Student: What is the target, and where does the binder sit?

Tutor: It is a DsrE/DsrF-like family protein from Pseudomonadota. The site is a helical stretch and nearby loops. Every structure and effect here comes from prediction, and no binding has been measured.

Student: The target's sequence is: MSLRSALTAFFALIVCAAAQAADRPSLFLNLTTDNSQRSETGLIFAKNQLERGHALTVLLNDQAVRMGSSTNLRNFVNQQKLLRELMGKGAVVLVCRVCMRHYGVTEASLMQGMQLDDPERVGEALFRDNTRTLTW

The starting minibinder, 76 residues long, is: MKYEKYKKKYDKLSEEEKKRGREIVEIYRDAIKNVAKQEGEEVDDVAEEYLEALSEVSNYTEEDLKLFEIAFSVLN

Predicted complex (target, then binder):
């Protein structure tokens, strides 16, 4: 086995490994409920997949925008702990701006790290190649 | 009696510390009072619950939370 043949095989193995890592699907979680048990379950599910190496975007949509409000702590402390942990692990949390107006959630009350939605931010996350979408 | 204790602590704070404490109080005061009224609970009990929760879910430092407690007890 020549030295060049061994180097070529080694390089090919490295390229294959990188390609497999790049193929791991991302998860887009469309979280729509403020029900305590259902929303907590959905966030735990997403956390488990983030920890398995799936990139994560969470959209707080409809009633779920309420858990983005740092002043609404009593109702959502468990969900807010999960959301803070997810953001600390690199998850992106987007918040429906229209829904915030409907439910009286102000921008000033949003947990640090959350981002207001816009068509570009949502579209880039939702339509990223190799993305799976769940609604909770 | 508890007010008088915290008033003494508050008066010893620097102007920057007072400003920081007031900023946090203004964010949470109405929410705490509304929960206490809706649930028939003491304001101070709800405030303590909020203080504990903020230590877990926010980026507030221990100093921030101390300033919040002192300022809330006086300005509430």
């Amino acid at each position: 086995m020549s030295l060049r043949s061994a180097l070529t095989a080694f390089f090919a193995l490295i390229v294959c490994a990188a390609a497999q890592a790049a193929d791991r699907p991302s998860l887009f979680l469309n979280l729509t409920t403020d029900n305590s048990q259902r929303s907590e379950t959905g966030l735990i599910f997403a956390k488990n997949q983030l920890e398995r190496g799936h990139a994560l975007t969470v959209l707080l949509n409809d009633q779920a925008v309420r858990m983005g409000s740092s002043t609404n702590l009593r109702n959502f402390v468990n969900q807010q702990k999960l959301l803070r942990e997810l953001m600390g692990k690199g998850a992106v949390v987007l918040v429906c701006r229209v829904c915030m107006r409907h439910y009286g959630v102000t921008e000033a009350s949003l947990m640090q790290g959350m981002q207001l939605d816009d068509p570009e931010r949502v579209g880039e996350a939702l339509f990223r190649d190799n993305t799976r979408t769940l609604t909770w | 009696m508890k007010y008088e204790k915290y008033k003494k602590k508050y008066d010893k704070l620097s102007e920057e510390e007072k400003k920081r404490g007031r900023e946090i109080v203004e964010i949470y005061r109405d929410a705490i009072k509304n929960v206490a009224k809706q649930e028939g609970e003491e304001v101070d009990d709800v405030a303590e619950e909020y203080l504990e929760a903020l230590s877990e879910v926010s980026n507030y430092t221990e100093e921030d939370l101390k300033l919040f407690e002192i300022a809330f007890s006086v300005l509430n």

The first round makes Glu49Asp and Val57Thr in the binder's third helix. Glu49 forms a salt bridge with the target's Arg74, and Val57 rests against its Gln80 and Lys81. Should I expect a boost in binding?

Tutor: No, expect a large decline, with no reliable placement on the target. Aspartate shortens the acid's reach and threonine adds polarity to a greasy contact, so either could be responsible.

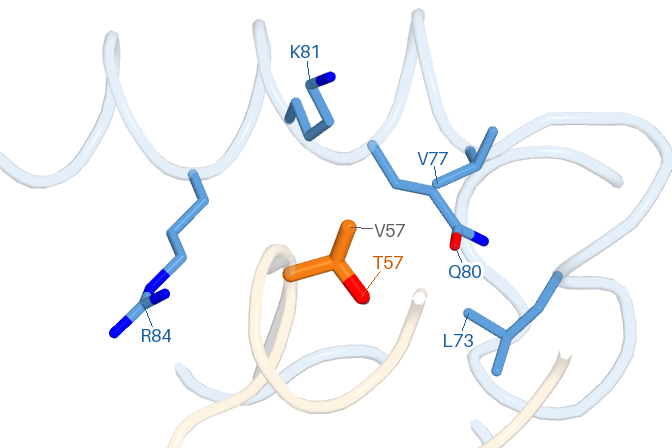
Val57Thr overlaid on the earlier pose near Gln80 and Lys81, with the old side chain gray, the new one orange and target residues blue. The close-ups each come from a single predicted structure, whose polar contacts are dashed; a bond that most other predictions lack is treated as absent in the text.

Student: The binder's Glu41, in a loop, also pairs with Arg74. Would the binder bind better or worse after Glu41Tyr?

Tutor: Much worse, the prediction says, and its position becomes uncertain. Tyrosine has no charge, so the lost salt bridge is a likely cause.

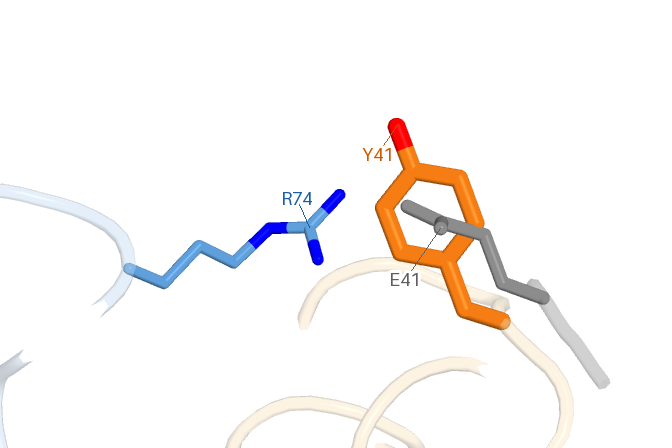
Glu41Tyr beside the target's Arg74.

Student: Next come Tyr28Ser and Val57Tyr. Tyr28, in the binder's second helix, hydrogen bonds to the target's Ser70 and lies against it and Thr71. Where does this variant land relative to the best design so far?

Tutor: Below it in the prediction, without a dependable pose. Removing a ring at 28 may leave a gap, while adding one at 57 may crowd Gln80 and Lys81.

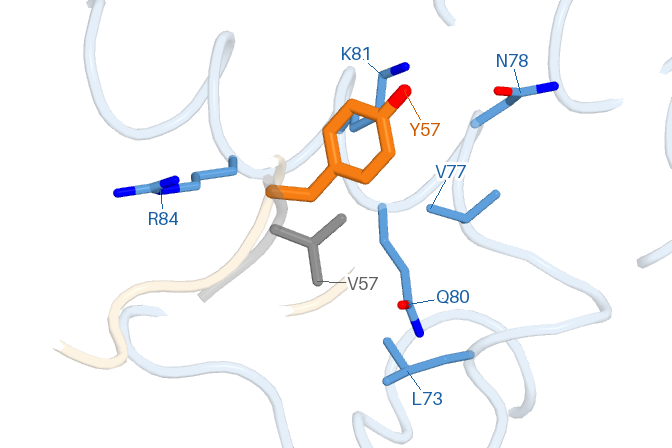
Val57Tyr overlaid on the earlier pose near the target's Gln80 and Lys81.

Student: Ala53, in the binder's third helix, touches the target's Leu73. Judge Ala53Leu: does binding drop?

Tutor: No, predicted binding holds steady. Leucine reaches the target's Val77 as well as Leu73, but the binder's Val35 loses contact with Arg74, perhaps offsetting that. We keep the starting design.

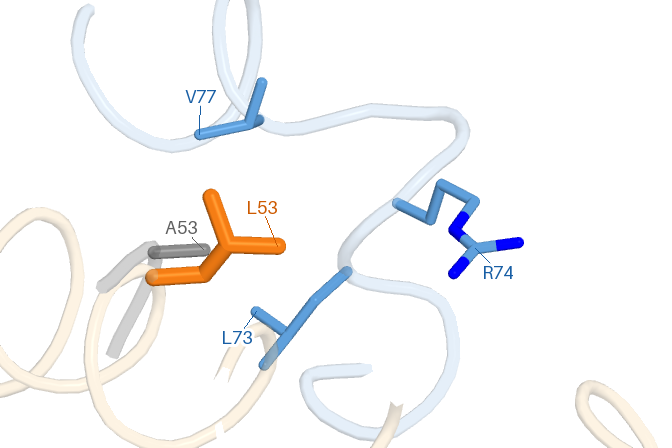
Ala53Leu near the target's Leu73, Arg74 and Val77.

Student: The binder's Ile27 only grazes Thr71, next to Tyr28's contacts with Ser70 and Thr71. Does combining Ile27His and Tyr28Gln raise, lower or preserve binding?

Tutor: It lowers predicted binding sharply, and no clear binding arrangement emerges. Glutamine can hydrogen bond but lacks tyrosine's broad face. That may matter, though histidine could share the blame.

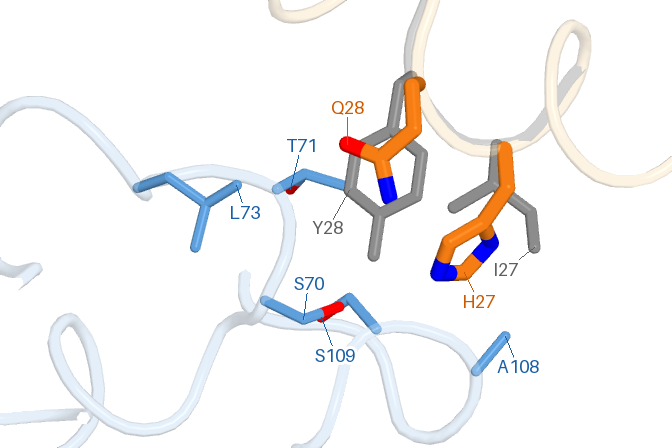
Ile27His and Tyr28Gln overlaid on the earlier pose near the target's Ser70 and Thr71.

Student: Ser58, in the loop after the binder's third helix, hydrogen bonds through its backbone to the target's Arg84. Should I expect Ser58Trp to boost binding?

Tutor: No, expect a decline. The pose is too uncertain to read contacts from, but such a large ring may be hard to fit here.

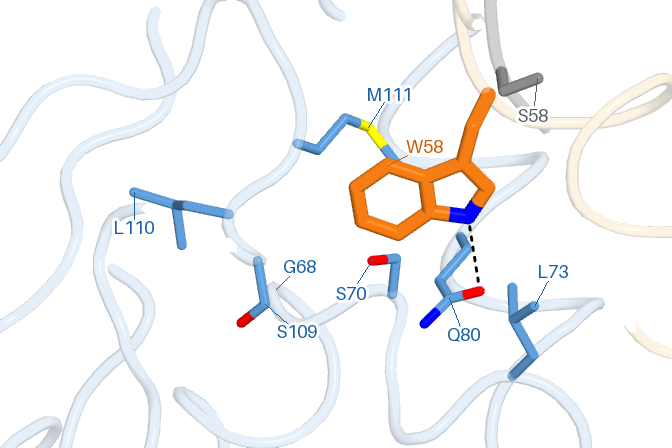
Ser58Trp near the target's Ser70, Gln80 and Met111.

Student: Back to Val57, against Gln80 and Lys81. Would binding be better or worse after Val57Ile?

Tutor: Better, according to the prediction. Isoleucine keeps those contacts and also reaches Leu73. Its extra carbon probably fills hydrophobic space that valine leaves open. This becomes the best design so far.

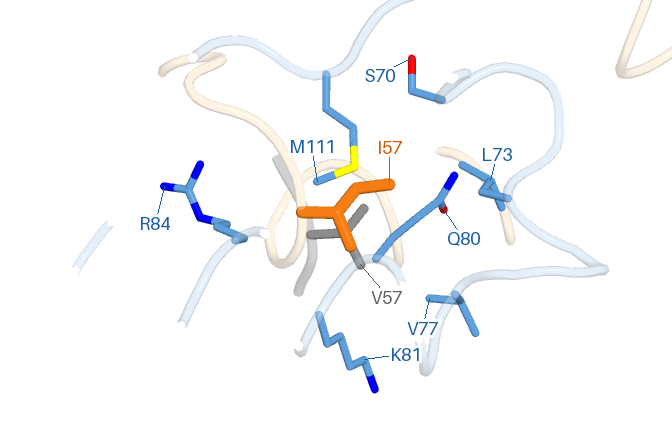
Val57Ile among the target's Leu73, Gln80 and Lys81.

Student: On that design we try Glu56Trp and Ile57Asp. The binder's Glu56 makes a salt bridge with Lys81, and Ile57 touches Leu73, Gln80 and Lys81. Where does this land?

Tutor: Far below it, with no trustworthy pose predicted. The pair removes a salt bridge and puts a charge where a hydrophobic side chain meets Leu73. Both are plausible costs.

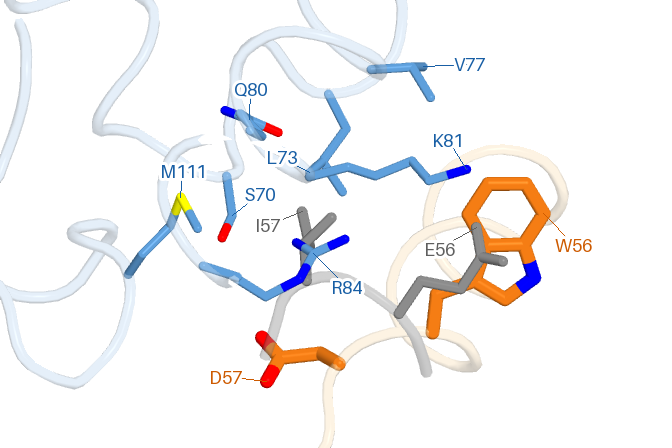
Glu56Trp and Ile57Asp near the target's Leu73, Lys81 and Arg84.

Student: Now Ala53Gly and Ser58Glu. Ala53 contacts Leu73, and Ser58 has its backbone bond to Arg84. Does binding drop?

Tutor: No, predicted binding climbs a long way. Glu58 forms a salt bridge with Arg84, hydrogen bonds to the backbone of the target's Gln112, and nestles against Ser70, Met111 and Gln112. Gly53 only brushes Leu73 and Val77. Elsewhere on the binder, Ile57 gains Ser70 and a backbone bond to Arg84, Glu49 settles against Arg74, and Asn59 eases away from Gln112.

Glutamate suits a spot beside arginine, and glycine may let the helix sit closer, but their contributions cannot be separated. Both join Ile57 in the best design so far.

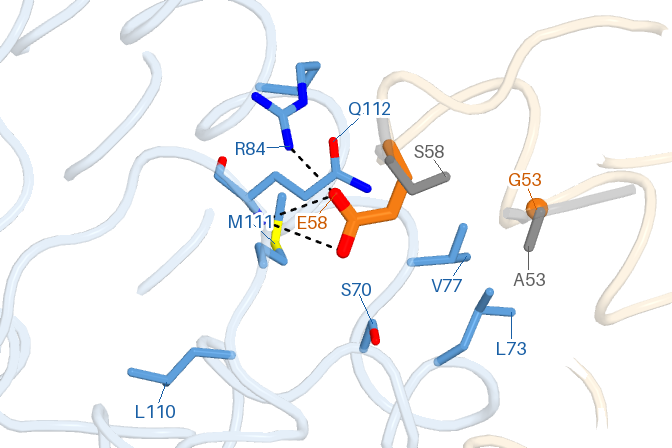
Ala53Gly and Ser58Glu with the target's Leu73, Arg84, Met111 and Gln112.

Student: In the binder's third helix, Val46 skims Arg74, while Tyr50 touches Thr71 and Leu73 and hydrogen bonds to Thr71's backbone. Do Val46Tyr and Tyr50Asp raise, lower or preserve binding?

Tutor: They lower it greatly in the prediction, leaving the placement unresolved. Aspartate is probably too short and polar to replace the ring against Leu73, and Tyr46 may add crowding.

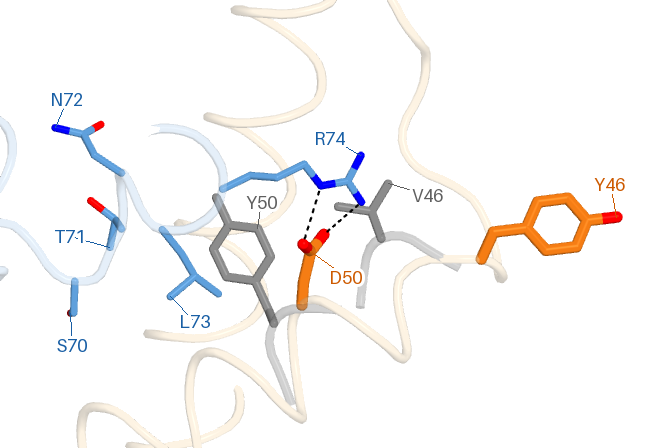
Val46Tyr and Tyr50Asp near the target's Thr71, Leu73 and Arg74.

Student: Ile57 now touches Ser70, Leu73, Gln80 and Lys81. Should I expect a boost from Ile57Gln?

Tutor: No, expect a steep decline. Glutamine hydrogen bonds to Gln80, touches Met111 and keeps the backbone bond to Arg84. But it leaves Ser70, Leu73 and Lys81, and Glu56 loses its salt bridge. New polar contacts apparently cannot make up for the hydrophobic fit.

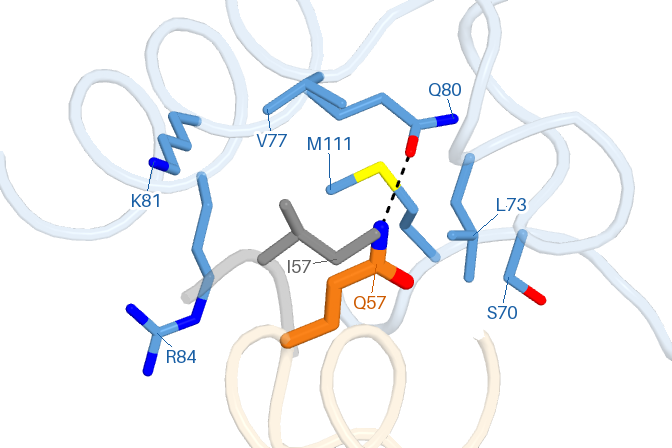
Ile57Gln among the target's Leu73, Gln80, Lys81 and Met111.

Student: Glu39, in the binder's second helix, has only marginal contact with Arg74. Is binding better or worse after Glu39Lys?

Tutor: Worse, apparently, in the prediction. Lysine's contact is just as faint, but a positive charge near Arg74 may be unwelcome. The distant Glu56 salt bridge to Lys81 also disappears, which the local contacts don't explain.

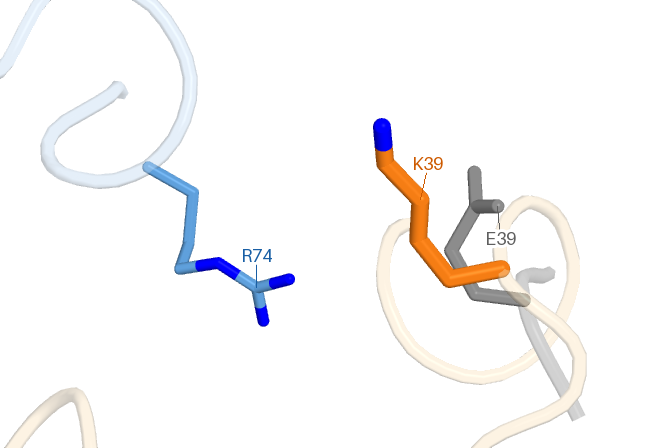
Glu39Lys beside the target's Arg74.

Student: Where does Ile27Arg land, replacing that light touch on Thr71?

Tutor: On par with the best design so far, as modelled. Arginine hydrogen bonds to Ser70 and the backbones of the target's Ala108 and Leu110, while the binder's Tyr50 no longer lies against Thr71. Exposed hydrogen bonds compete with water, so they may add little. Ile27 stays.

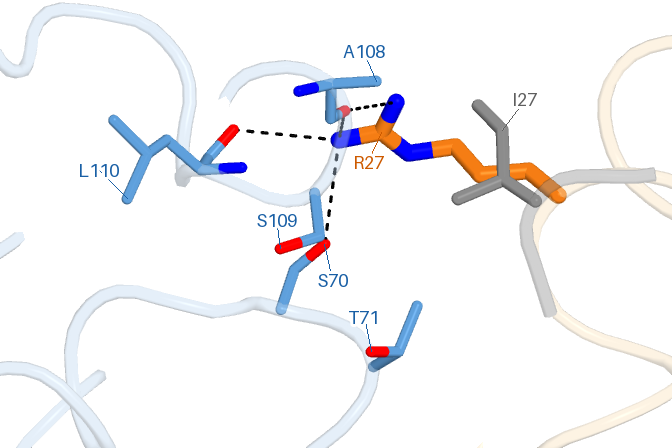
Ile27Arg near the target's Ser70, Ala108 and Leu110.

Student: Glu56 pairs with Lys81, and Glu58 with Arg84. With Glu56Trp and Glu58Phe together, does binding drop?

Tutor: Yes, predicted binding drops heavily. Trp56 finds no lasting contact. Phe58 touches the target's Ser69, Ser70, Leu73, Gln80 and Met111, but the binder's Leu54 and Ile57 both lose Leu73. The ring seems to displace existing packing, and both salt bridges are gone.

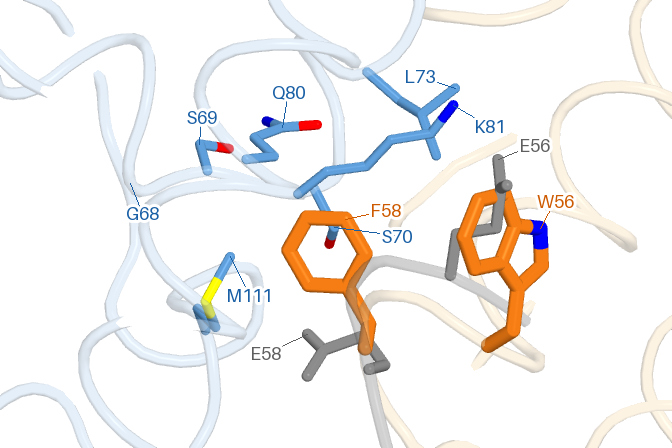
Glu56Trp and Glu58Phe near the target's Leu73, Gln80, Lys81 and Met111.

Student: Next are Ile57Pro and Tyr60Arg. Ile57 has its Leu73 contact and backbone bond to Arg84, while the binder's loop residue Tyr60 grazes Gln112. Does the pair raise, lower or preserve binding?

Tutor: It lowers predicted binding severely, with no convincing pose. Proline could distort the end of the helix, and arginine adds positive charge near an already basic surface.

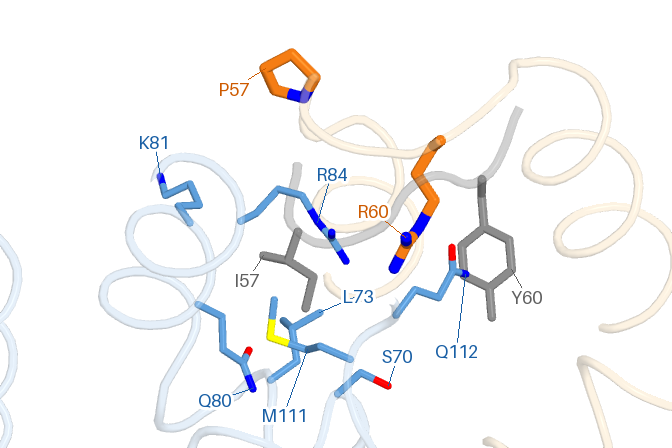
Ile57Pro and Tyr60Arg overlaid on the earlier pose near the target's Leu73, Arg84 and Gln112.

Student: Ala31, in the binder's second helix, sits against Thr71. Should I expect Ala31Asp to help?

Tutor: No, expect a large decline, even though aspartate keeps that contact and adds a hydrogen bond to Thr71. Stripping water from a charge in a snug spot probably costs more than the bond returns.

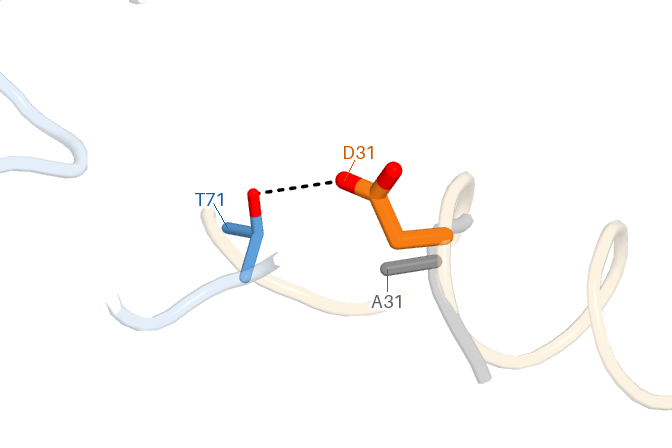
Ala31Asp beside the target's Thr71.

Student: Tyr28 hydrogen bonds to Ser70, and Tyr50 to Thr71's backbone, with both lying against the target. Is binding better or worse after Tyr28Leu and Tyr50Ile?

Tutor: Far worse by prediction, and the binder has no settled position. Both replacements are hydrophobic, which suggests that at least one of these sites needs the ring or its hydroxyl.

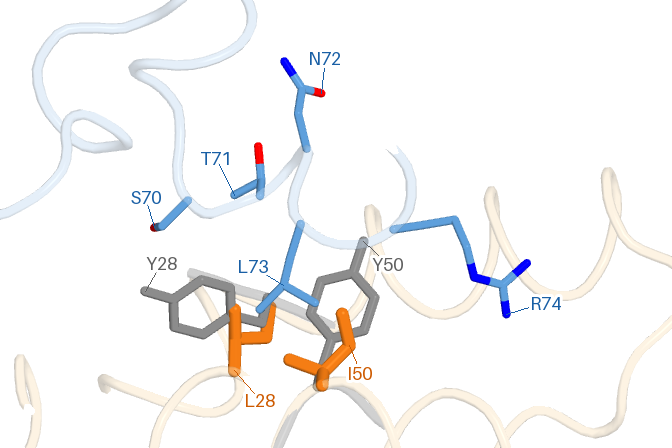
Tyr28Leu and Tyr50Ile overlaid on the earlier pose near the target's Ser70, Thr71 and Leu73.

Student: Where do Ile57Asn and Asn59Tyr land together? Ile57 sits against Leu73 and its neighbors, while Asn59 just brushes Arg84 and Gln112.

Tutor: Far below the best design so far, with the predicted pose in doubt. Asparagine probably shares glutamine's difficulty in replacing a hydrophobic contact, although Tyr59 could contribute too.

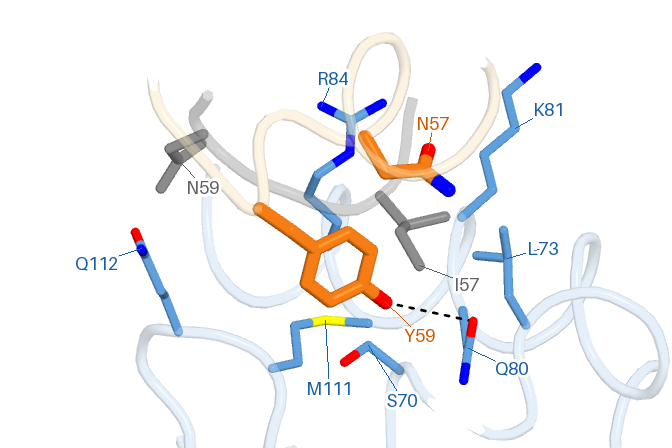
Ile57Asn and Asn59Tyr near the target's Leu73, Arg84 and Gln112.

Student: Glu56 lies against Lys81 and pairs with its charge. Judge Glu56Ser: does binding drop?

Tutor: Yes, it is predicted to drop. Serine only skims Val77 and Lys81, and the binder's Ile57 and Glu58 both lose Ser70. With no other mutation involved, this suggests the salt bridge is useful.

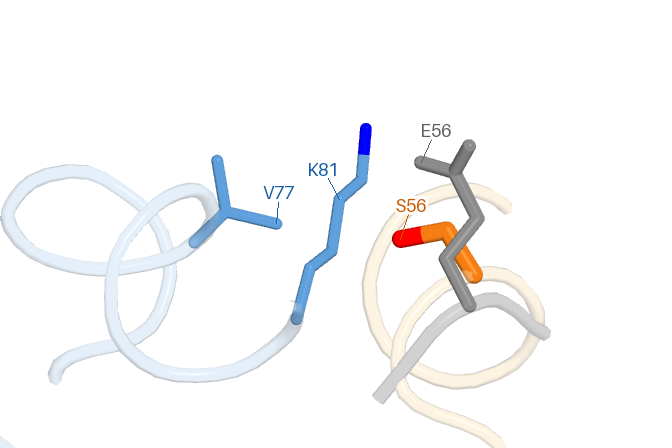
Glu56Ser near the target's Val77 and Lys81.

Student: Which design comes out best overall?

Tutor: The one carrying Ala53Gly, Val57Ile and Ser58Glu. It is predicted to bind far better than the start, with a confidently modelled interface.

Its sequence is: MKYEKYKKKYDKLSEEEKKRGREIVEIYRDAIKNVAKQEGEEVDDVAEEYLEGLSEIENYTEEDLKLFEIAFSVLN

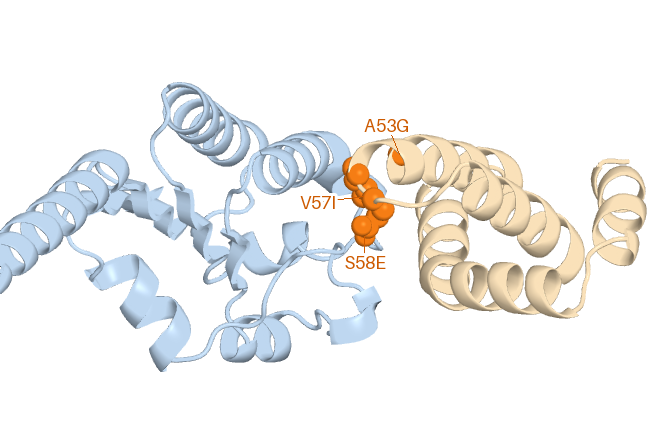
The final complex, with the target pale blue, the binder pale orange and side chains that differ from the start as orange spheres.

Student: So what does this target want from a binder?

Tutor: The predictions favor acidic side chains facing its positive charges: Glu41 and Glu49 at Arg74, Glu56 at Lys81, and Glu58 at Arg84. They favor hydrophobic cover for Leu73 from Leu54 and especially Ile57. Around Ser70 and Thr71, they favor a small, uncharged Ala31 and keeping Tyr28 and Tyr50, though those tyrosines are only tested in paired mutations. Gly53 succeeds alongside Glu58, while position 27 tolerates arginine without gain.

They argue against polar residues at 57, aspartate at 31, lysine at 39, bulky rings at 58, and giving up salt bridges. An added hydrogen bond does not by itself improve predicted binding, particularly when it costs hydrophobic packing.